# A nanobody against the toxin CcdB

The target was the toxin CcdB from Sphingomonadales, possibly a single domain of it: MAQFDVFRLDADTMVVDVQSDFHEGLRSRLTVPVQEVDVAGHRAKTRLNPIVVMNGQNFVVMTEWAASVPDGLLRQPVGSLADHRDVIIGAFDMLLTGF

The starting binder was a nanobody (VHH), numbered here sequentially along its chain: QVQLQESGGGLVQAGSSLRLACAATGSPVSKMTVGWYRQAPGKQRGMVAIIMAIGLIGYADSVKGRFTISRDNAKNTVYLQMNSLKPEDTATYYCHAGIFLISGDTAKFYLYWGQGTQVTVSS

Computed backbone of the complex, before any changes:
Amino acid sequence: MAQFDVFRLDADTMVVDVQSDFHEGLRSRLTVPVQEVDVAGHRAKTRLNPIVVMNGQNFVVMTEWAASVPDGLLRQPVGSLADHRDVIIGAFDMLLTGF
Amino acid sequence: QVQLQESGGGLVQAGSSLRLACAATGSPVSKMTVGWYRQAPGKQRGMVAIIMAIGLIGYADSVKGRFTISRDNAKNTVYLQMNSLKPEDTATYYCHAGIFLISGDTAKFYLYWGQGTQVTVSS
């Protein structure tokens, strides 16, 4: 389990693990939902909600919906967004310091 | 199942105020992040204001100082108070909410949109 691993929690729910690996001893991890862009025209690309690519598909990072998920639900990642680290952390900077 | 219903839109003159309401059913708004988004013709839908379950509030730069988001847990409703309205605030305003539900060995993120309410500001 590494920071920026992506997990499918059920058929309609995918999350990216954004918690630093420094905190691996915790029993839960901070996650952010990612959602496939079905209708790219419904949501503007923004710094808060960047569009990222994983496995040839586009996802919206839903930064303001971040939530803690128990470790037991984060098994067998389906991919990684580590290549988009700076964009994802930039979205958190915007959320935490100003819109 | 969460449902969101917006109300309070209308046609007003520039400089007027409106108060939008987003009434939720199916889950307490205190457990949700709830936001107002707007879409003008020919533009993409953009965030206006959000209130997180923990109470953190954010605003788009274009509305700071004029709009106020608030939450009434007893009425299960999120409000957007819009003051000093300008013609460029003309849009369809949507309530948008997200919630994680953890039930035993599952966690599921749900997203909901309301139907939208029209705000038209004439000069």

The site on the target spanned a loop carrying M62, E64 and W65, strands bearing T13, V15, P33 and P70, an acidic edge at D10 and D12, and the C-terminus at F99. The binder's CDR3 lay over the strands and W65, CDR1 and CDR2 met E64, and the framework reached F99.

The effect of each mutation was inferred from predicted structures, so both structures and outcomes were computed, not measured.

## CDR3 and the acidic edge

The first candidate combined K108→S and L111→S in CDR3. Binder K108 had formed salt bridges with target D10 and D12, while L111 had rested on target M62 and W65. The prediction was a regression from the starting design, with no reliable pose to inspect. Serine supplies neither charge nor much hydrophobic surface, so either loss could have mattered.

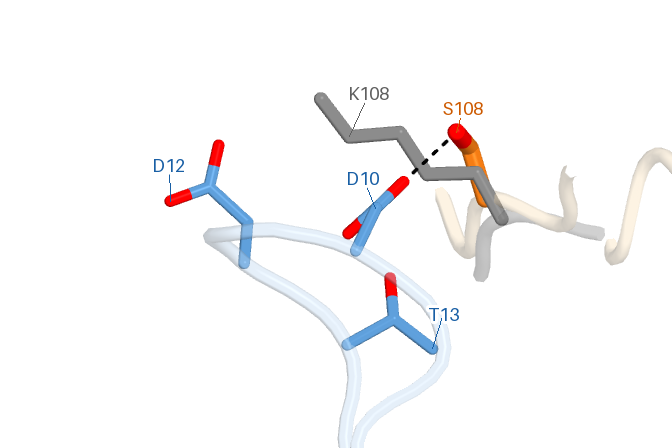
K108→S beside target D10, D12 and T13, with the old side chain gray, the new one orange and target residues blue. Dashes in these pictures mark polar contacts in a single prediction; a bond that most other predictions lack is treated as absent in the text.

K108→R with L111→E altered the same salt-bridging lysine and hydrophobic leucine. Computationally, this binder compared unfavorably with the start, and its placement was uncertain. Arginine kept the positive charge, so suspicion fell on a carboxylate beside target M62 and W65, though the mutations were not separated.

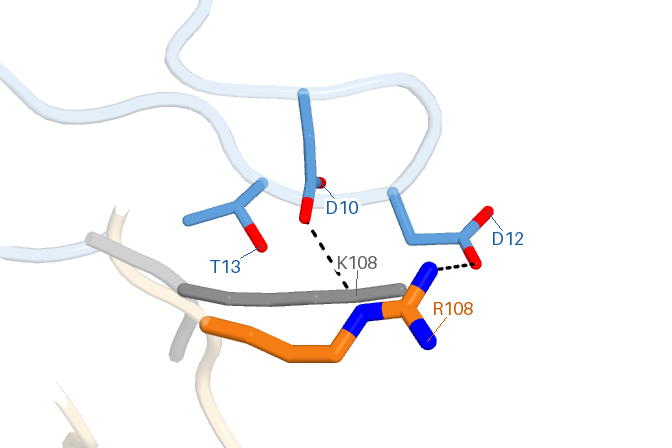
K108→R beside target D10, D12 and T13.

Next came G98→L and L111→I, where the binder's glycine had grazed target W65 and its leucine had lain against that ring. Predicted binding worsened, again without a trustworthy pose. Added bulk at 98 or β-branching at 111 may have disturbed the fit.

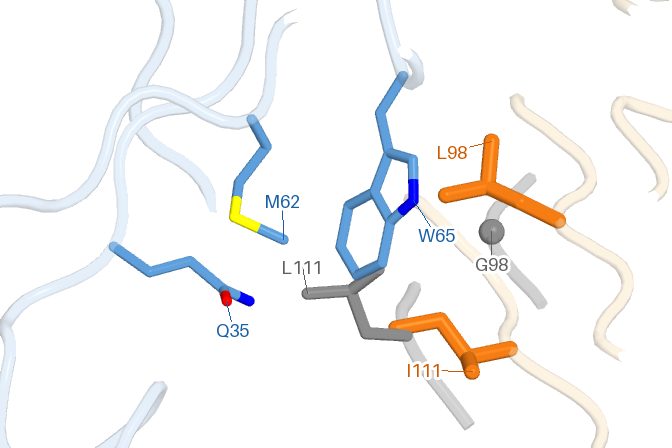
L111→I and G98→L with target Q35, M62 and W65.

G58→A changed a CDR2 residue that had brushed target F99, and K108→P replaced the partner of target D10 and D12. The modelled result fell below the start, with no dependable pose. Proline removes the charge and restricts the backbone, but the alanine could also have contributed.

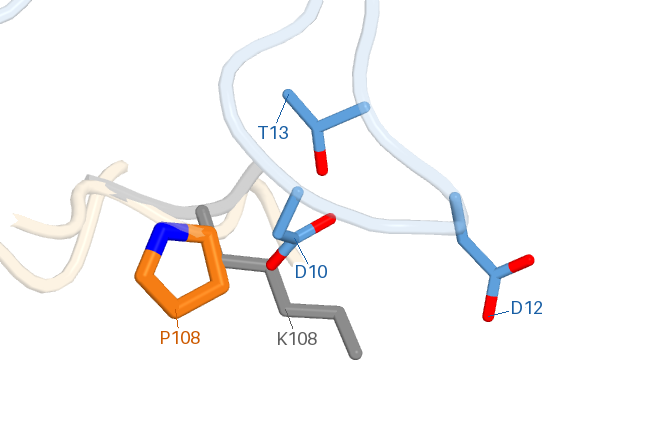
K108→P beside target D10, D12 and T13.

## The strand surface and the E64 loop

I50→W in CDR2 came with F100→M in CDR3. Binder I50 had contacted target E64, and F100 had covered target V15, P33 and A67. Computationally, the candidate bound more favorably than the start and became the best design so far. W50 reached target L48, E64 and L95, M100 lay against target T13 and A67, and binder Y37 gained a hydrogen bond to target R43. This pair alone could not show which mutation helped.

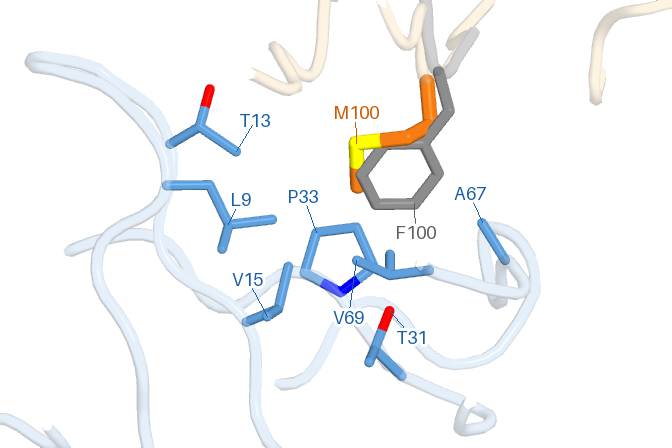
F100→M among target L9, T13, V15, T31, P33, A67 and V69.

On that background, L56→W was paired with F109→T. Binder L56 had only skimmed target L96, whereas F109 had sat against target P33 and W65, its backbone hydrogen-bonded to target T13. Predicted binding worsened sharply, and no convincing pose emerged. A threonine probably could not fill the space left by the ring, although the tryptophan was a confounder.

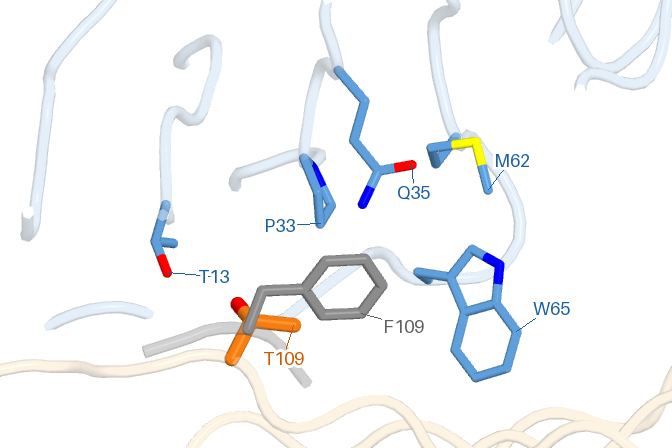
F109→T with target T13, P33, Q35, M62 and W65.

I102→L and K108→N changed the CDR3 residues lying on target P70 and bridging to target D10 and D12, respectively. This was a large predicted regression from the best design so far, and the binder could not be placed reliably. Lost charge pairing or a poorer fit over the proline might explain it.

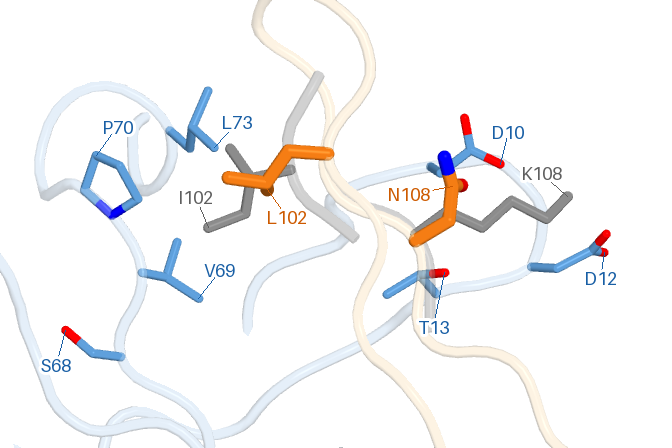
K108→N and I102→L, laid onto the earlier design's pose, with target D10, D12, T13, S68, V69, P70 and L73.

F109→N was made alone, replacing the binder's ring against target P33 and W65. Computationally, it bound far less favorably than the best design so far, with no settled pose. Asparagine could still offer the backbone hydrogen bond, so the lost hydrophobic ring was the likelier cause, as it may have been with threonine.

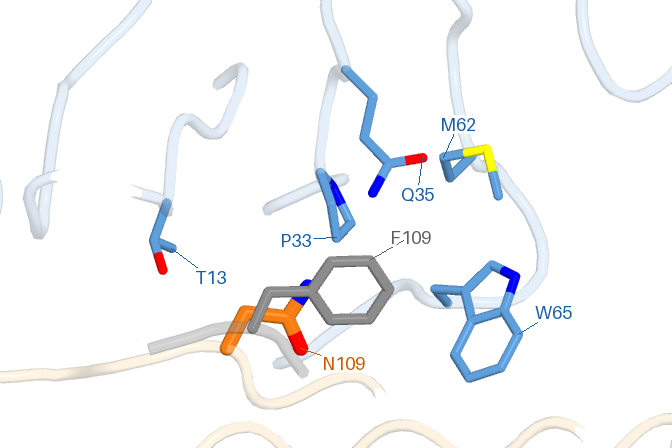
F109→N with target T13, P33, Q35, M62 and W65.

W50→I restored the binder's original residue in place of the tryptophan touching target L48, E64 and L95. Predicted binding improved greatly, making this the best design so far. I50 kept only the E64 contact, and binder T33 and Y37 lost contacts with the target. However, binder M47 settled onto target E64 and F99, and binder I54 reached target L30.

The tryptophan had probably held its neighbors away from the surface. Since this design differed from the start only by F100→M, the methionine accounted for the gain over the start, perhaps because a flexible chain fitted the strands better than a rigid ring.

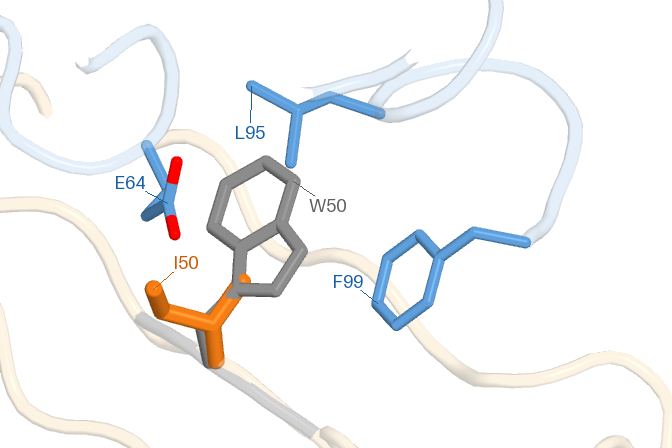
W50→I, with the old binder laid onto the new pose, beside target E64, L95 and F99.

## The C-terminal helix and the CDR3 flank

I57→L and G58→D altered CDR2 residues that both lightly touched target L95, the glycine also brushing F99. The prediction was a large regression from the best design so far, and the pose shifted. L57 made no persistent contact, D58 grazed target L48 and M94, and binder M47 and I54 lost their packing. An aspartate may have been unwelcome near hydrophobic residues and the target's terminal carboxylate.

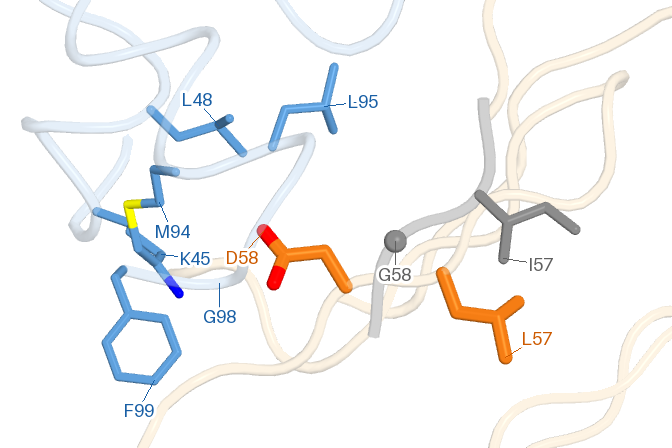
G58→D and I57→L with target K45, L48, M94, L95, G98 and F99.

L56→W was then made alone, at a binder position that by now rested on target L96. Computationally, it bound less favorably than the best design so far. The tryptophan covered both L95 and L96, but binder I54 left target L30 and binder I102 left target L73. The larger ring seemed to gain local contact at the expense of the overall fit.

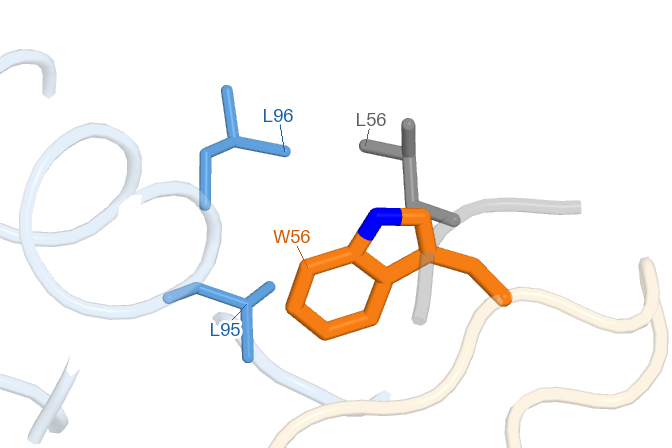
L56→W beside target L95 and L96.

T106→S and L111→E changed CDR3, where the threonine had hydrogen-bonded to the backbone of target L9 and the leucine had lain on target W65. Predicted binding worsened markedly. S106 only brushed target L9 and L73, while E111 formed a salt bridge with target R43. Binder M47 and I54 lost their packing, and binder Y37 hydrogen-bonded to target E64. The new polar contacts apparently did not repay what was lost.

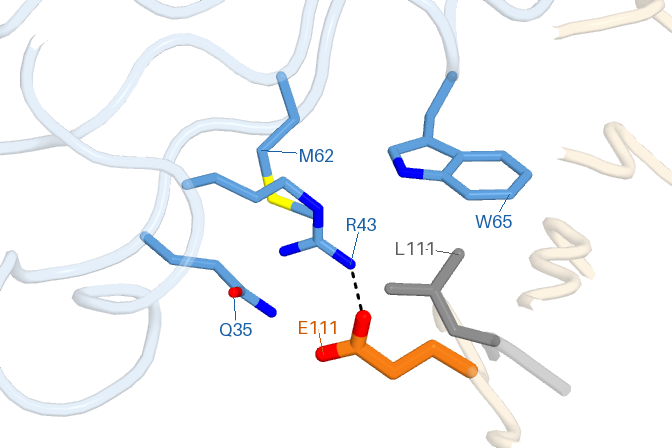
L111→E with target Q35, R43, M62 and W65.

Y59→H in CDR2 came with A97→S in CDR3. The tyrosine had made a backbone-to-backbone hydrogen bond with target F99, and the alanine had just reached target W65. This was a predicted regression from the best design so far. S97 stayed peripheral, H59 only skimmed F99, and the backbone bond passed to binder D61. Binder M52 left target E64 and I54 left target L30, suggesting that CDR2 had slipped.

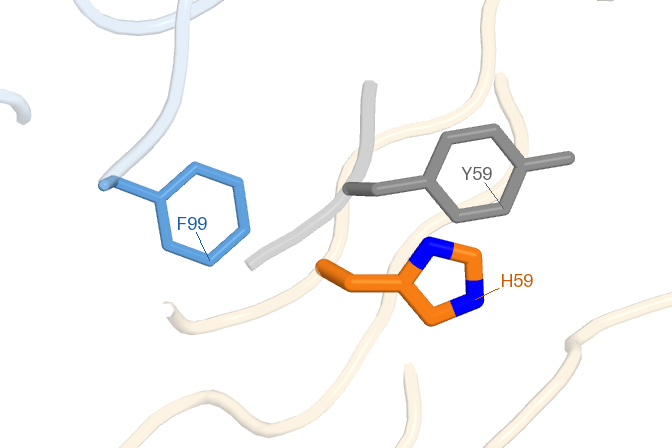
Y59→H beside target F99.

## Around target E64 and W65

M52→E and I102→V replaced the CDR2 methionine on target E64 and L95 and the CDR3 isoleucine on target P70 and L73. Computationally, the candidate bound far less favorably than the best design so far and had no credible pose. A glutamate facing E64 would be expected to repel it, and valine may have been too short.

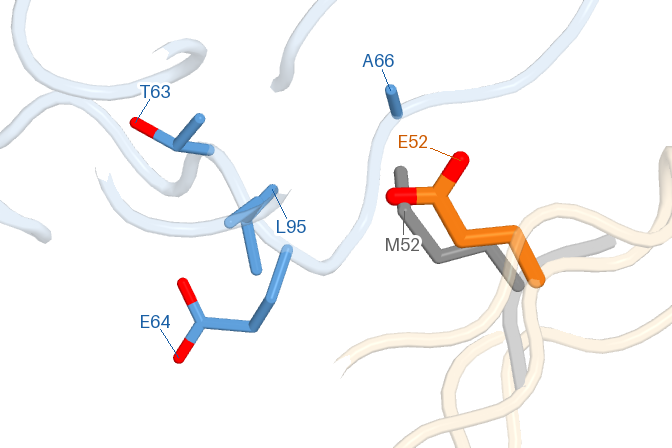
M52→E, laid onto the earlier design's pose, with target T63, E64, A66 and L95.

G58→A and L111→F enlarged the binder's glycine near target L95 and F99 and its leucine on target W65. Predicted binding worsened greatly. A58 only grazed L95, and F111 still lay on W65. Binder M47 and M52 both left target E64, which hydrogen-bonded to binder Y37 instead. Either addition of bulk could have displaced the binder.

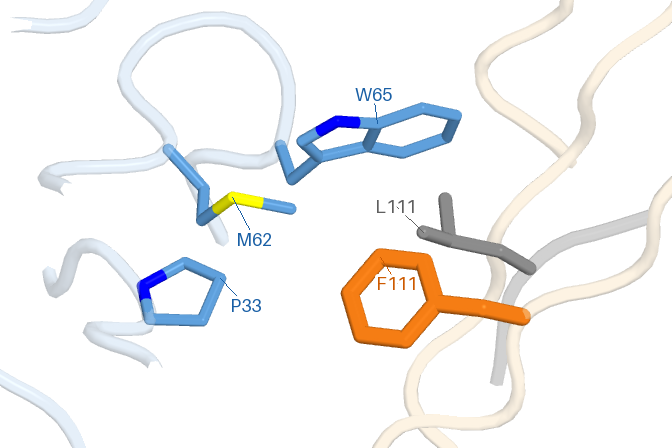
L111→F with target P33, M62 and W65.

I54→K and A97→F changed the CDR2 residue against target L30 and the CDR3 residue at the margin of target W65. The modelled outcome was a large regression from the best design so far. K54 found no lasting partner, and F97 still hardly touched W65. Binder Y37 again engaged target E64 as M47 and M52 left it. Lysine presumably suited the leucine surface poorly, though the added ring may have shared the blame.

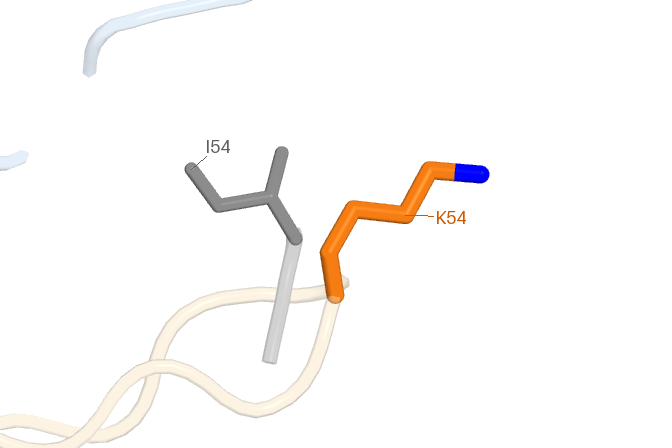
I54→K, with the old binder laid onto the new pose and no target residue close enough to be drawn.

Y59→F and L111→F altered the binder's backbone partner of target F99 and its leucine on target W65. Computationally, this binder compared very unfavorably with the best design so far. F59 lost the hydrogen bond and only brushed target G98, while F111 covered target M62 and W65. Once more, binder Y37 replaced M47 and M52 at target E64. Both F111 candidates showed this rearrangement, implicating the ring without isolating it.

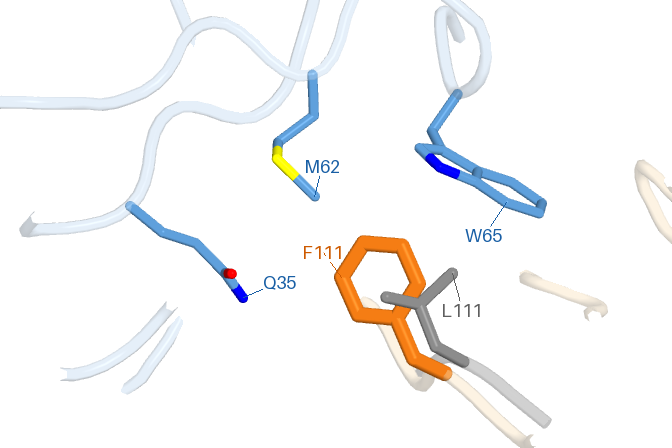
L111→F with target Q35, M62 and W65.

T33→S in CDR1 and L56→S in CDR2 trimmed residues lying on target W65 and L96, respectively. Predicted binding improved, and this became the best design so far. S33 stayed on W65, while S56 barely reached L96. Binder I50 gained target W65, and binder F109 gained target M62. Smaller side chains may have let the loops sit closer, but neither mutation could be credited separately.

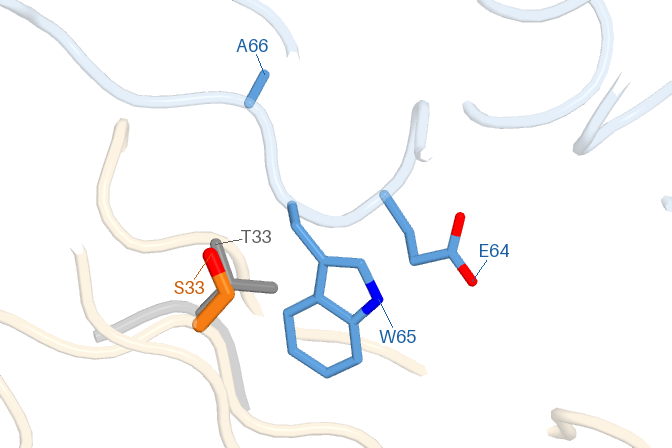
T33→S with target E64, W65 and A66.

## What this target wants

The best design overall carried T33→S, L56→S and F100→M. It had a confidently modelled interface and was predicted to bind far better than the start.

Its sequence was: QVQLQESGGGLVQAGSSLRLACAATGSPVSKMSVGWYRQAPGKQRGMVAIIMAIGSIGYADSVKGRFTISRDNAKNTVYLQMNSLKPEDTATYYCHAGIMLISGDTAKFYLYWGQGTQVTVSS

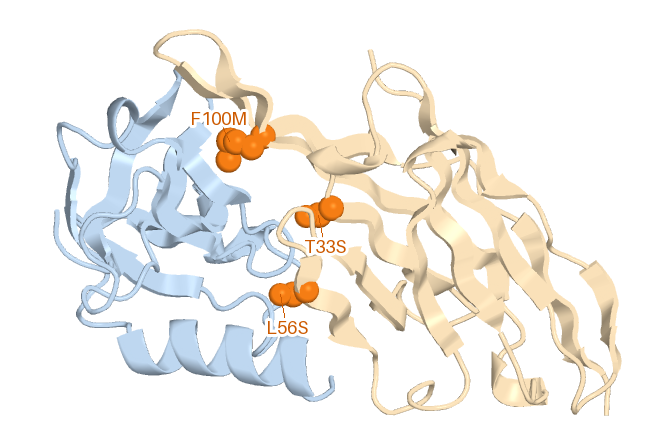
The final complex, with the target pale blue, the binder pale orange and the side chains that differ from the start as orange spheres.

The predictions favored a close, largely hydrophobic fit around target E64 and W65. The clearest preferences in the binder, each isolated by a variant, were methionine over phenylalanine at 100, isoleucine over tryptophan at 50, and phenylalanine over asparagine at 109, against target P33, M62 and W65.

Paired mutations gave weaker support for keeping binder L111 on target W65, M52 on E64 and L95, I54 on L30, I102 on P70 and L73, and K108 beside D10. They also favored G58 and Y59 near the target's C-terminus, and serines together at 33 and 56. Framework M47 was never mutated, but its contact with target E64 disappeared in several large predicted regressions, often as binder Y37 took its place.

The predictions disfavored tryptophan at binder positions 50 and 56 and, less certainly, extra bulk at 58 and 111 or charges at 52, 54, 58 and 111. A new salt bridge or a broader local contact did not help when the surrounding packing was lost.